Designing a minibinder against GTP-dependent dephospho-CoA kinase

The target sequence, from GTP-dependent dephospho-CoA kinase: MDRLPLELPSSLRQEFKSPFGPVYTDVTQFLTDAGRPIIAVGDIVTYHLQTVDYTPAVAVIDGQTKRESVDETVKAALSKHNKRIDVENQPGTISIALLEALQTAVETPESVMIVVDGEEDLATLPAVLVARPGGTVVYGQPDQGMVRIAVTPETKITMSRLLKRMDGDAAAAFDRLGVDRSGDKK

The starting binder, 66 residues long: ESKAEYFKRLFKRYMRKFFRAVRKYFEVKAEGGPDSKKRMKFLLVTIRYYFLVAMIYYQKYREALQ

Structure prediction before any mutation:
């Protein structure tokens, strides 16, 4: 049995306080600067993109409790994605389901919404690892704006290093993403 | 938990998020500075999102009571 999910140790939390890239408060300027495809992590950045009629290739959003799936009305307010994957992901973790959903989503031609029961904020790490070079991962920095992470060998190395510092079996996590330690497709 | 109780809980959760965002908007306004107008504009979109979601759950709560 793999030691998954990965769990965020308290010693690593400081790494997430600073943005991993430039911060934008202008969605149009973000879209001008961002390479495609775009993976959006979080409800707020996904909604901001929707206000200018932009649907990211993948959106990872906060879902409902286990009792009810994300309401179609709430989903429509966020964006018009063609496909939906529902996953569980406990706070402070990166679950098997989340890793597999990200791997599936980036290989899916249609736009995909990953609806997370729990918390989605750590999805930024595996999202950069699985993303196509030249693409973008965008997430929200509280009360500051949208953070643009250009997907490059350098940012993949940064995220790989952070993933390896989490508690659990990082090798198993790379396998579930379908990438090696550098974020190159296996 | 009943369907109505579930939707009421979500309504309250998103109303709390809405009020926190409104408070932050006024904090940014009071602080001022060269970026305050852009940050306030960003927060207004965030505020609108939370209110939209809260109202959707409020409507579902009312429907579940019928």

The site on the target combines helical residues, including Asp43, Ile44, Tyr47, His48 and Val74, with strand residues Gly145 and Met146 and loops bearing Thr25, Gln64 and Asp143. The binder has two helices and meets the site mainly through the second. All structures and binding effects here are computed, and none has been tested by experiment.

Each step makes substitutions in the current lead, the best binder so far, which at first is the starting design.

Is a variant with Glu1Asp and Tyr49Met likely to gain or lose affinity? Binder Glu1 has no lasting target contact, while Tyr49, on the second helix, hydrogen-bonds to the target's Asp43 and rests against Asp43, Ile44, Tyr47 and Leu78. It is predicted to lose affinity, so the lead stands. Methionine keeps those neighbors but loses the hydrogen bond, and binder Tyr6 loses its bond to target Gln64. The missing polar contacts may be the cause, though the substitutions are not separated.

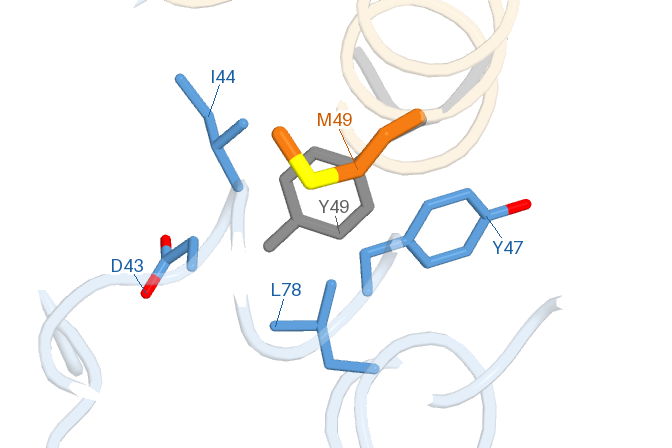
Tyr49Met, with the old side chain gray, the new one orange, and target Asp43, Ile44, Tyr47 and Leu78 blue. Only one of the repeated predictions is pictured each time, with dashes for its possible hydrogen bonds; the text follows the consensus of the predictions, so the two can differ.

What binding outcome is expected from Tyr57Phe, where the second-helix tyrosine lies against the target's Gln64? Predicted binding improves, and this variant becomes the current lead. The phenylalanine has no persistent target contact in this model, and binder Tyr6 loses its hydrogen bond to target Gln64. The contacts do not explain the gain.

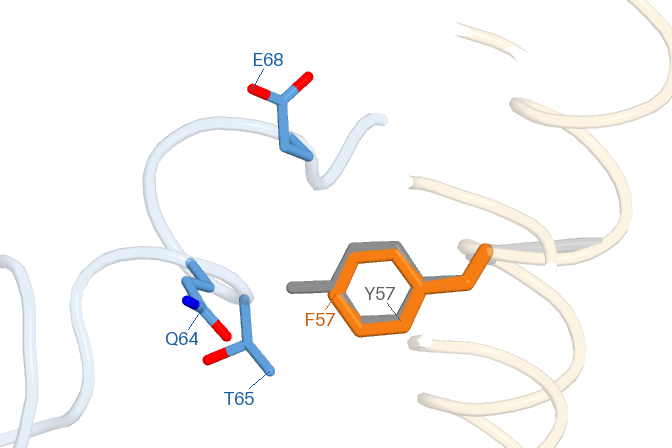
Tyr57Phe, with the old binder overlaid on the new pose, near target Gln64, Thr65 and Glu68.

Is Tyr49Glu with Tyr50Trp an improvement on the current lead? Binder Tyr49 bonds to target Asp43 and contacts Ile44 and Tyr47, while binder Tyr50 leans on the same isoleucine. No, the prediction is a large setback, and both are dropped. The binder cannot be placed reliably, so its new contacts are unknown. A carboxylate beside target Asp43 could be repelled, and the larger tryptophan might also fit poorly.

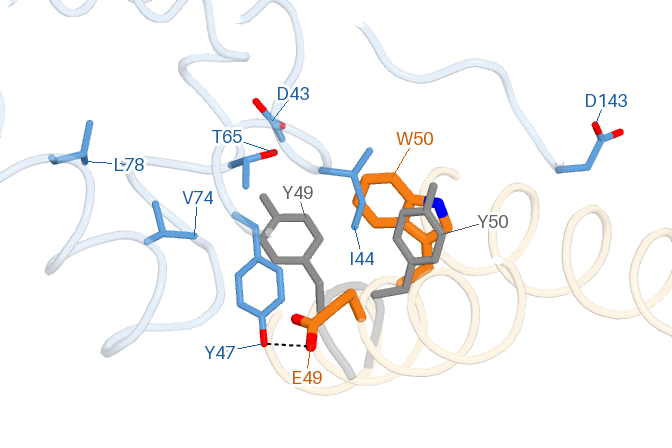
Tyr49Glu and Tyr50Trp with target Asp43, Ile44, Tyr47, Thr65, Val74, Leu78 and Asp143.

Does Phe42His make a tighter or a looser binder? This second-helix phenylalanine nestles among the target's Thr25, His48, Gly145 and Met146. The variant is predicted to be much looser and is set aside. Histidine touches the same residues, which suggests that a smaller, more polar ring is a poor replacement even when it reaches the same spot.

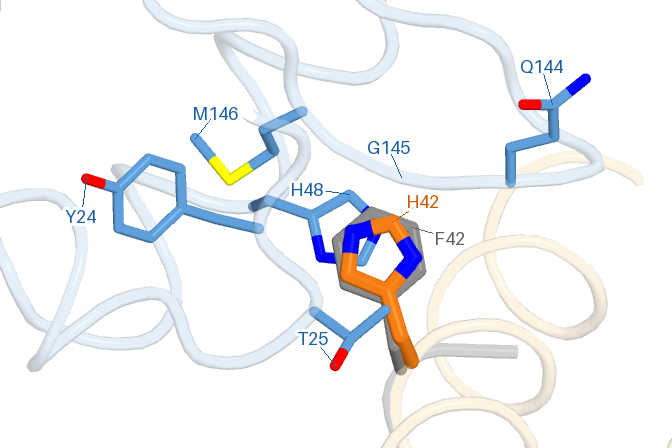
Phe42His among target Tyr24, Thr25, His48, Gln144, Gly145 and Met146.

Does Phe7Tyr with Lys38Ser improve, impair or maintain binding? On the binder's first helix, Phe7 rests on target Glu68; on its second, Lys38 only grazes target Thr25 and Asp26. The pair is predicted to improve binding, and both join Tyr57Phe in the current lead. The tyrosine only brushes target Glu68, while the serine hydrogen-bonds to target Thr25. That bond is a plausible contributor, but neither substitution can be credited alone.

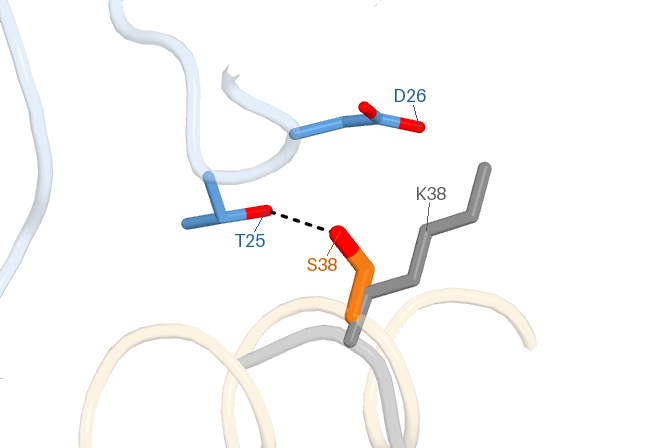
Lys38Ser beside target Thr25 and Asp26.

Is Ser38Tyr, which replaces the serine bonded to target Thr25, likely to gain or lose affinity? A large loss is predicted, so serine stays. The tyrosine merely skims target Thr25 and Asp26, without the hydrogen bond. Binder Lys60 picks up target Ser69, while binder Phe57 loses the contact it makes with target Gln64 in the current lead. Tyrosine probably holds its hydroxyl too far out to do the serine's job.

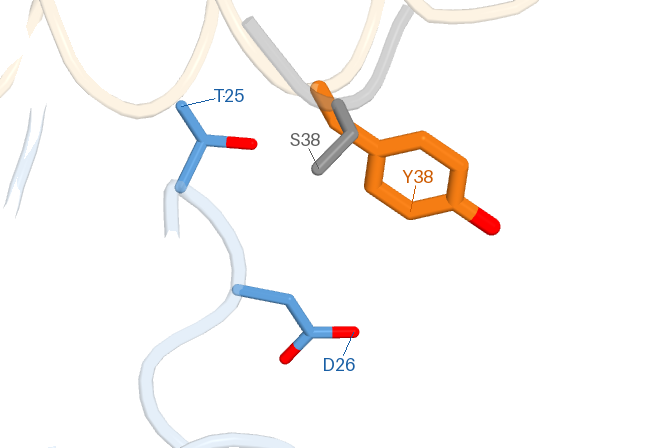
Ser38Tyr beside target Thr25 and Asp26.

How are Phe42Trp and Leu52Met together expected to compare with the current lead? Binder Phe42 sits among target Thr25, His48, Gly145 and Met146, and Leu52, farther along its helix, lightly touches target Tyr47. Predicted binding is impaired, and neither is kept. The tryptophan hydrogen-bonds to target His48 and reaches Ile44 and Asp143, but leaves Met146. The new methionine meets target Tyr47 and Ala77, and binder Leu43 loses target Asp143. The larger ring may sit less well despite its added contacts.

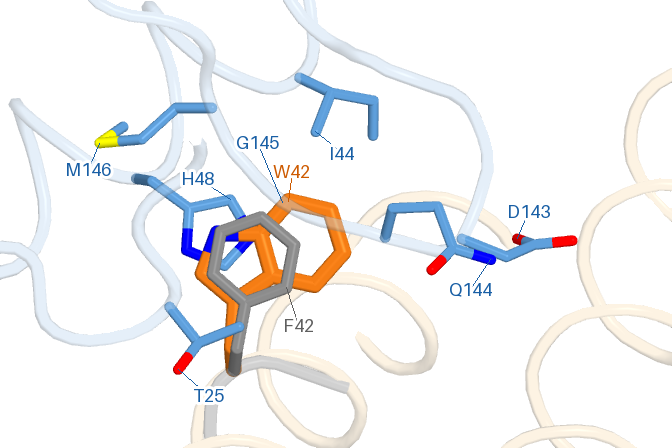
Phe42Trp among target Thr25, Ile44, His48, Asp143, Gln144, Gly145 and Met146.

Is Tyr14Glu an improvement, given that this first-helix tyrosine just brushes the target's Asp43? No, predicted binding is on par, and the lead is unchanged. The glutamate makes no lasting target contact, so the ring it replaces probably adds little to the interface.

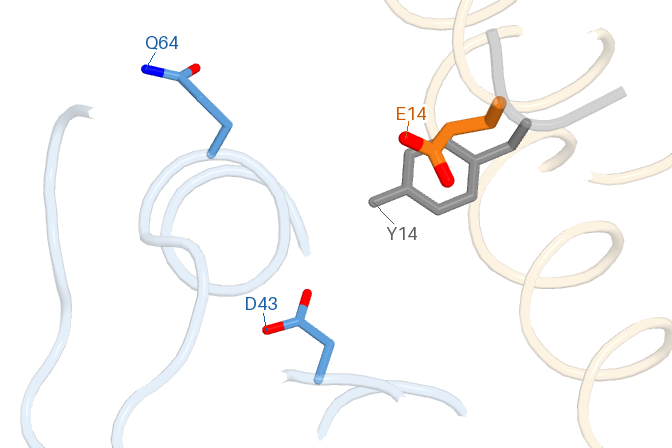
Tyr14Glu near target Asp43 and Gln64.

Do Lys3Asp and Arg48Glu give a tighter or a looser binder? In the current lead, first-helix Lys3 has no regular target partner, and second-helix Arg48 grazes target Tyr47. Neither: predicted affinity roughly matches the lead, which stays. The aspartate forms a salt bridge with target Arg67, and the glutamate lies against target Tyr47 and hydrogen-bonds to it. Binder Tyr49 gains a bond to target Gln64 and binder Lys60 meets target Val70, while binder Leu43 loses target Asp143. The new polar contacts may only repay the cost of shedding water.

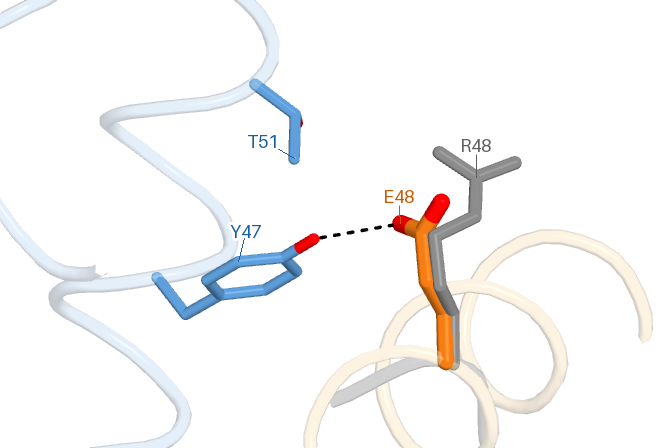
Arg48Glu beside target Tyr47 and Thr51.

Does Leu10Ser with Phe42Asn improve, impair or maintain binding? The binder's first-helix Leu10 skims target Gln64, and its Phe42 contacts target Thr25, His48, Gly145 and Met146. The pair is predicted to impair binding severely and is discarded. The serine still skims target Gln64. The asparagine keeps target Thr25 and bonds to His48, but loses Gly145 and Met146. Binder Tyr14 gains a bond to target Asp62, yet binder Arg20, Arg39 and Thr46 lose their respective links to target Asp143, Thr25 and His48. Removing the ring plausibly unsettles the surrounding interface.

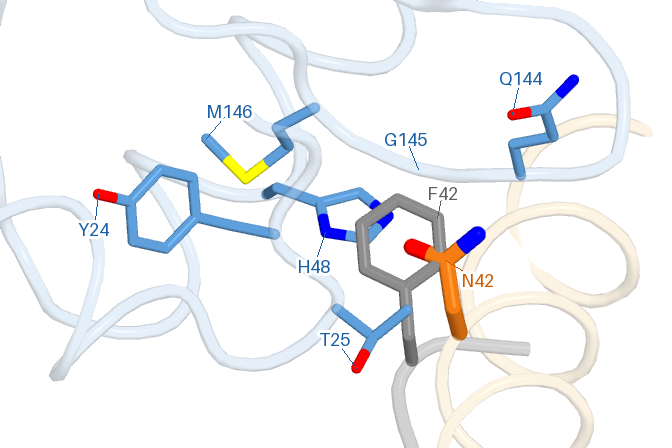
Phe42Asn among target Tyr24, Thr25, His48, Gln144, Gly145 and Met146.

Is affinity likely to rise or fall with Phe42His and Thr46Arg? These replace the same phenylalanine and, a helical turn away, a threonine that hydrogen-bonds to target His48. It is predicted to fall sharply, and the lead stands. The binder shifts, setting the new histidine against target Asp143, Gln144 and Gly145. The arginine touches target Ile44 and forms a salt bridge with Asp143, while binder Arg20 loses its own bridge there. Binder Arg39 and Phe57 lose contacts too. Phe42His alone was already costly, and the arginine evidently does not rescue it.

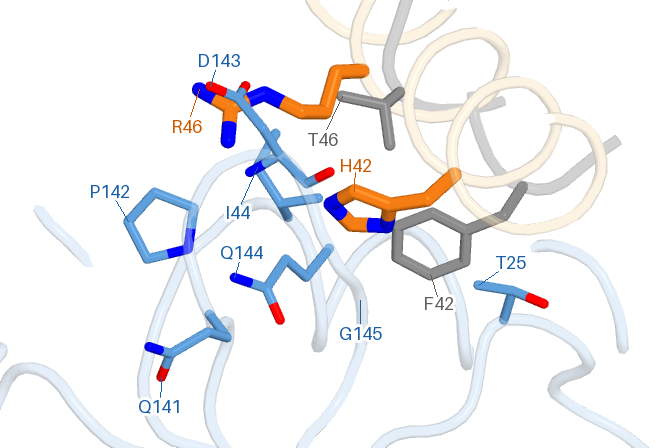
Phe42His and Thr46Arg with target Thr25, Ile44, Gln141, Pro142, Asp143, Gln144 and Gly145.

What is the expected outcome of Val22Gly, at a first-helix position with no sustained target contact? Predicted binding is comparable, and the lead keeps valine. Glycine makes no lasting contact either. It tends to destabilize helices, but any such cost does not show in this comparison.

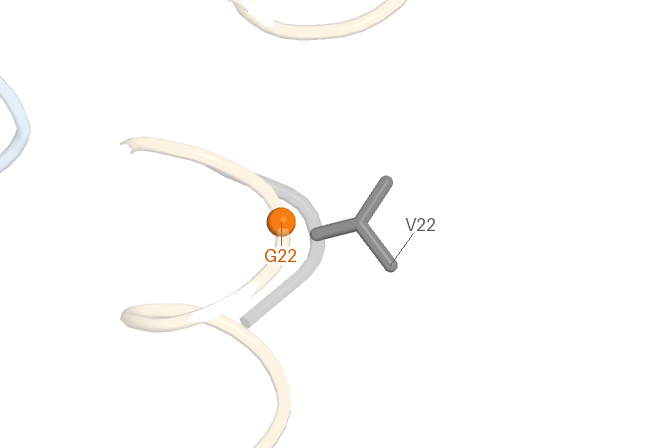
Val22Gly, with no target residue near enough to draw.

Is Tyr6Phe with Leu52Met an improvement? The binder's first-helix Tyr6 only grazes target Gln64, as its Leu52 does target Tyr47. No, the variant is predicted to be on par and is not carried forward. The phenylalanine settles against target Thr65 and the methionine against target Ala77, without evident benefit. Tolerance of Leu52Met here hints that tryptophan caused the loss in their earlier pairing.

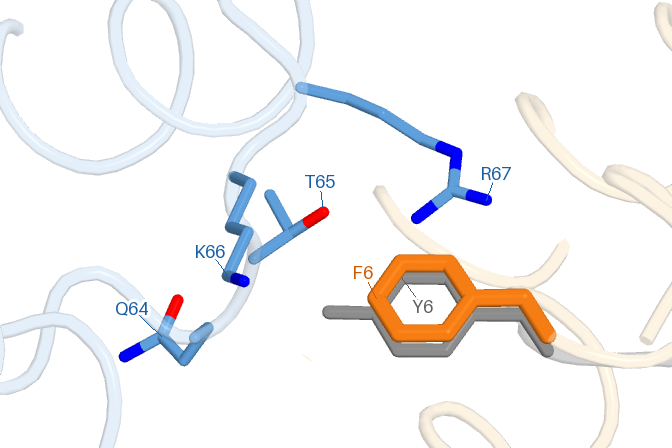
Tyr6Phe near target Gln64, Thr65, Lys66 and Arg67.

Is binding tighter or looser with Arg39Gln and Lys60Gln? On the binder's second helix, Arg39 leans on target Thr25, while Lys60 has no stable target partner in the current lead. Neither: modeled affinity is about the same, and the lead remains. Binder Gln39 still rests on target Thr25, and binder Gln60 brushes target Glu68. Neither positive charge appears essential.

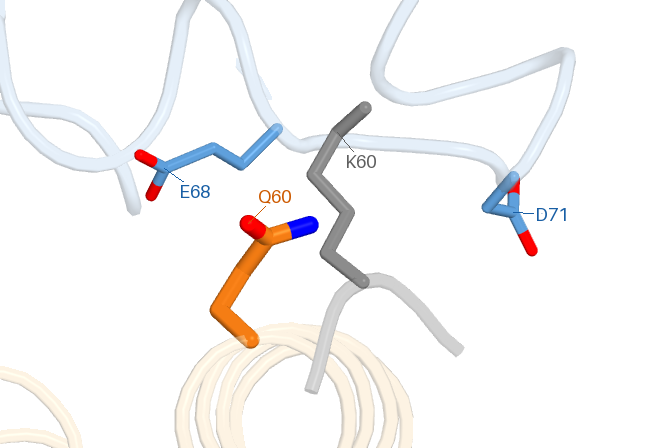
Lys60Gln near target Glu68 and Asp71.

Does Arg48Glu alone, replacing the arginine that skims target Tyr47, improve, impair or maintain binding? It is predicted to maintain binding and is not adopted. The glutamate again hydrogen-bonds to target Tyr47, while binder Phe57 loses contact with target Gln64. This position seems to accept either charge.

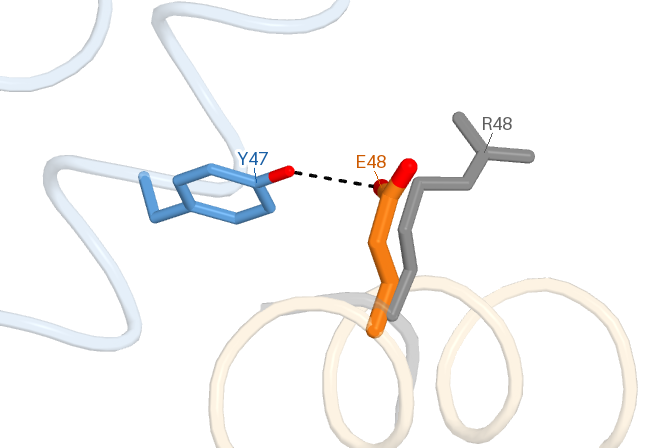
Arg48Glu beside target Tyr47.

Is a variant with Tyr14Thr and Phe42Thr likely to gain or lose affinity? Binder Tyr14 lightly touches target Asp43, and binder Phe42 lies among target Thr25, His48, Gly145 and Met146. It is predicted to lose a great deal, so both are dropped. Binder Thr14 has no lasting contact, and Thr42 trades the ring's packing for a hydrogen bond to the backbone of target Thr25. Binder Ser38 gains packing against that threonine as binder Arg39 loses it, and binder Thr46 loses its bond to target His48. A small polar side chain apparently cannot stand in for the ring at position 42.

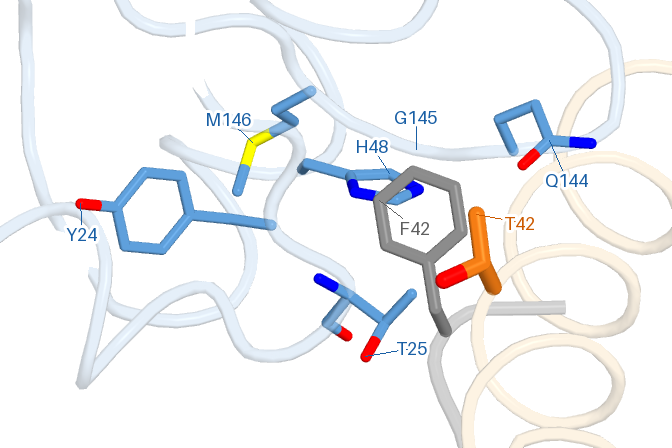
Phe42Thr among target Tyr24, Thr25, His48, Gln144, Gly145 and Met146.

What outcome is expected from Lys60Gln alone, where the lysine has no persistent target contact? Predicted binding is comparable to the current lead, which is retained. The glutamine makes only glancing contact with target Glu68 and Val70, consistent with a peripheral position that contributes little.

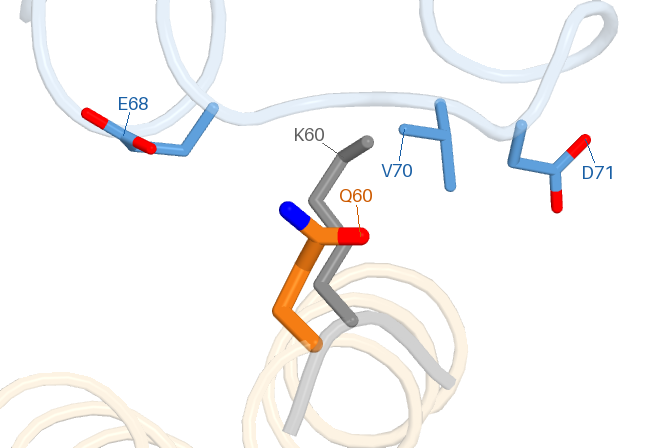
Lys60Gln near target Glu68, Val70 and Asp71.

Is Lys3Arg with Tyr49Glu an improvement? Binder Lys3 has no regular target partner, while Tyr49 bonds to the target's Asp43 and lies against Asp43, Ile44 and Tyr47. No, predicted binding is far worse, and the lead stands. The model gives no trustworthy placement from which to read contacts. Both variants containing Tyr49Glu behave this way, which points to the lost ring and the negative charge near target Asp43, although that substitution is never tested alone.

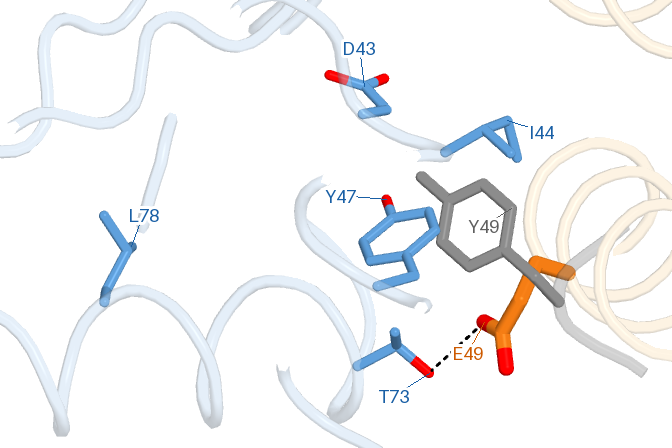
Tyr49Glu with target Asp43, Ile44, Tyr47, Thr73 and Leu78.

The best design overall carries Phe7Tyr, Lys38Ser and Tyr57Phe. It is predicted to bind far better than the starting design, and its interface is modeled with confidence.

Its sequence: ESKAEYYKRLFKRYMRKFFRAVRKYFEVKAEGGPDSKSRMKFLLVTIRYYFLVAMIFYQKYREALQ

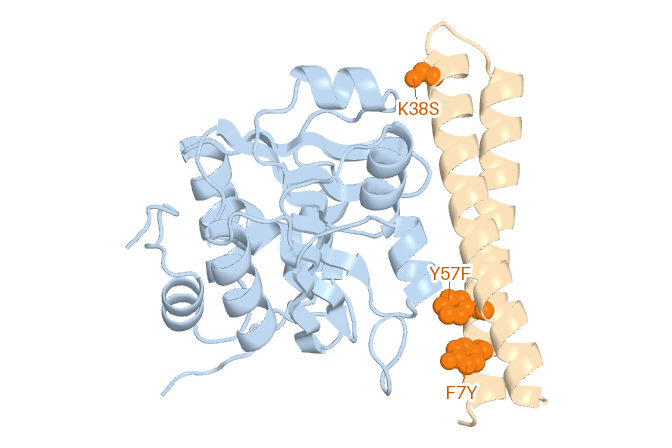
The final complex, with the target pale blue, the binder pale orange and the side chains that differ from the start as orange spheres.

For this target, the predictions favor a binder anchored by aromatic side chains on its second helix. Position 42 does best with phenylalanine against target Thr25, His48, Gly145 and Met146. Position 49 does best with tyrosine, which covers target Ile44 and Tyr47 and hydrogen-bonds to Asp43. The predictions also favor phenylalanine over tyrosine at 57, for reasons the contacts leave unclear, and a small serine at 38 bonded to target Thr25, introduced together with tyrosine at 7. In the supporting contacts, binder Thr46 bonds to target His48, binder Arg20 forms a salt bridge with target Asp143, and binder Val45, Tyr50 and Ile56 rest on the target's helices, though none of these is varied alone.

Binder positions 3, 6, 14, 22, 39, 48, 52 and 60 each tolerate a substitution with little predicted effect, even when it adds a contact. The predictions argue against histidine or small polar residues at 42, and probably tryptophan there too. They also disfavor a bulky tyrosine at 38 and giving up the tyrosine at 49, especially for a negatively charged side chain.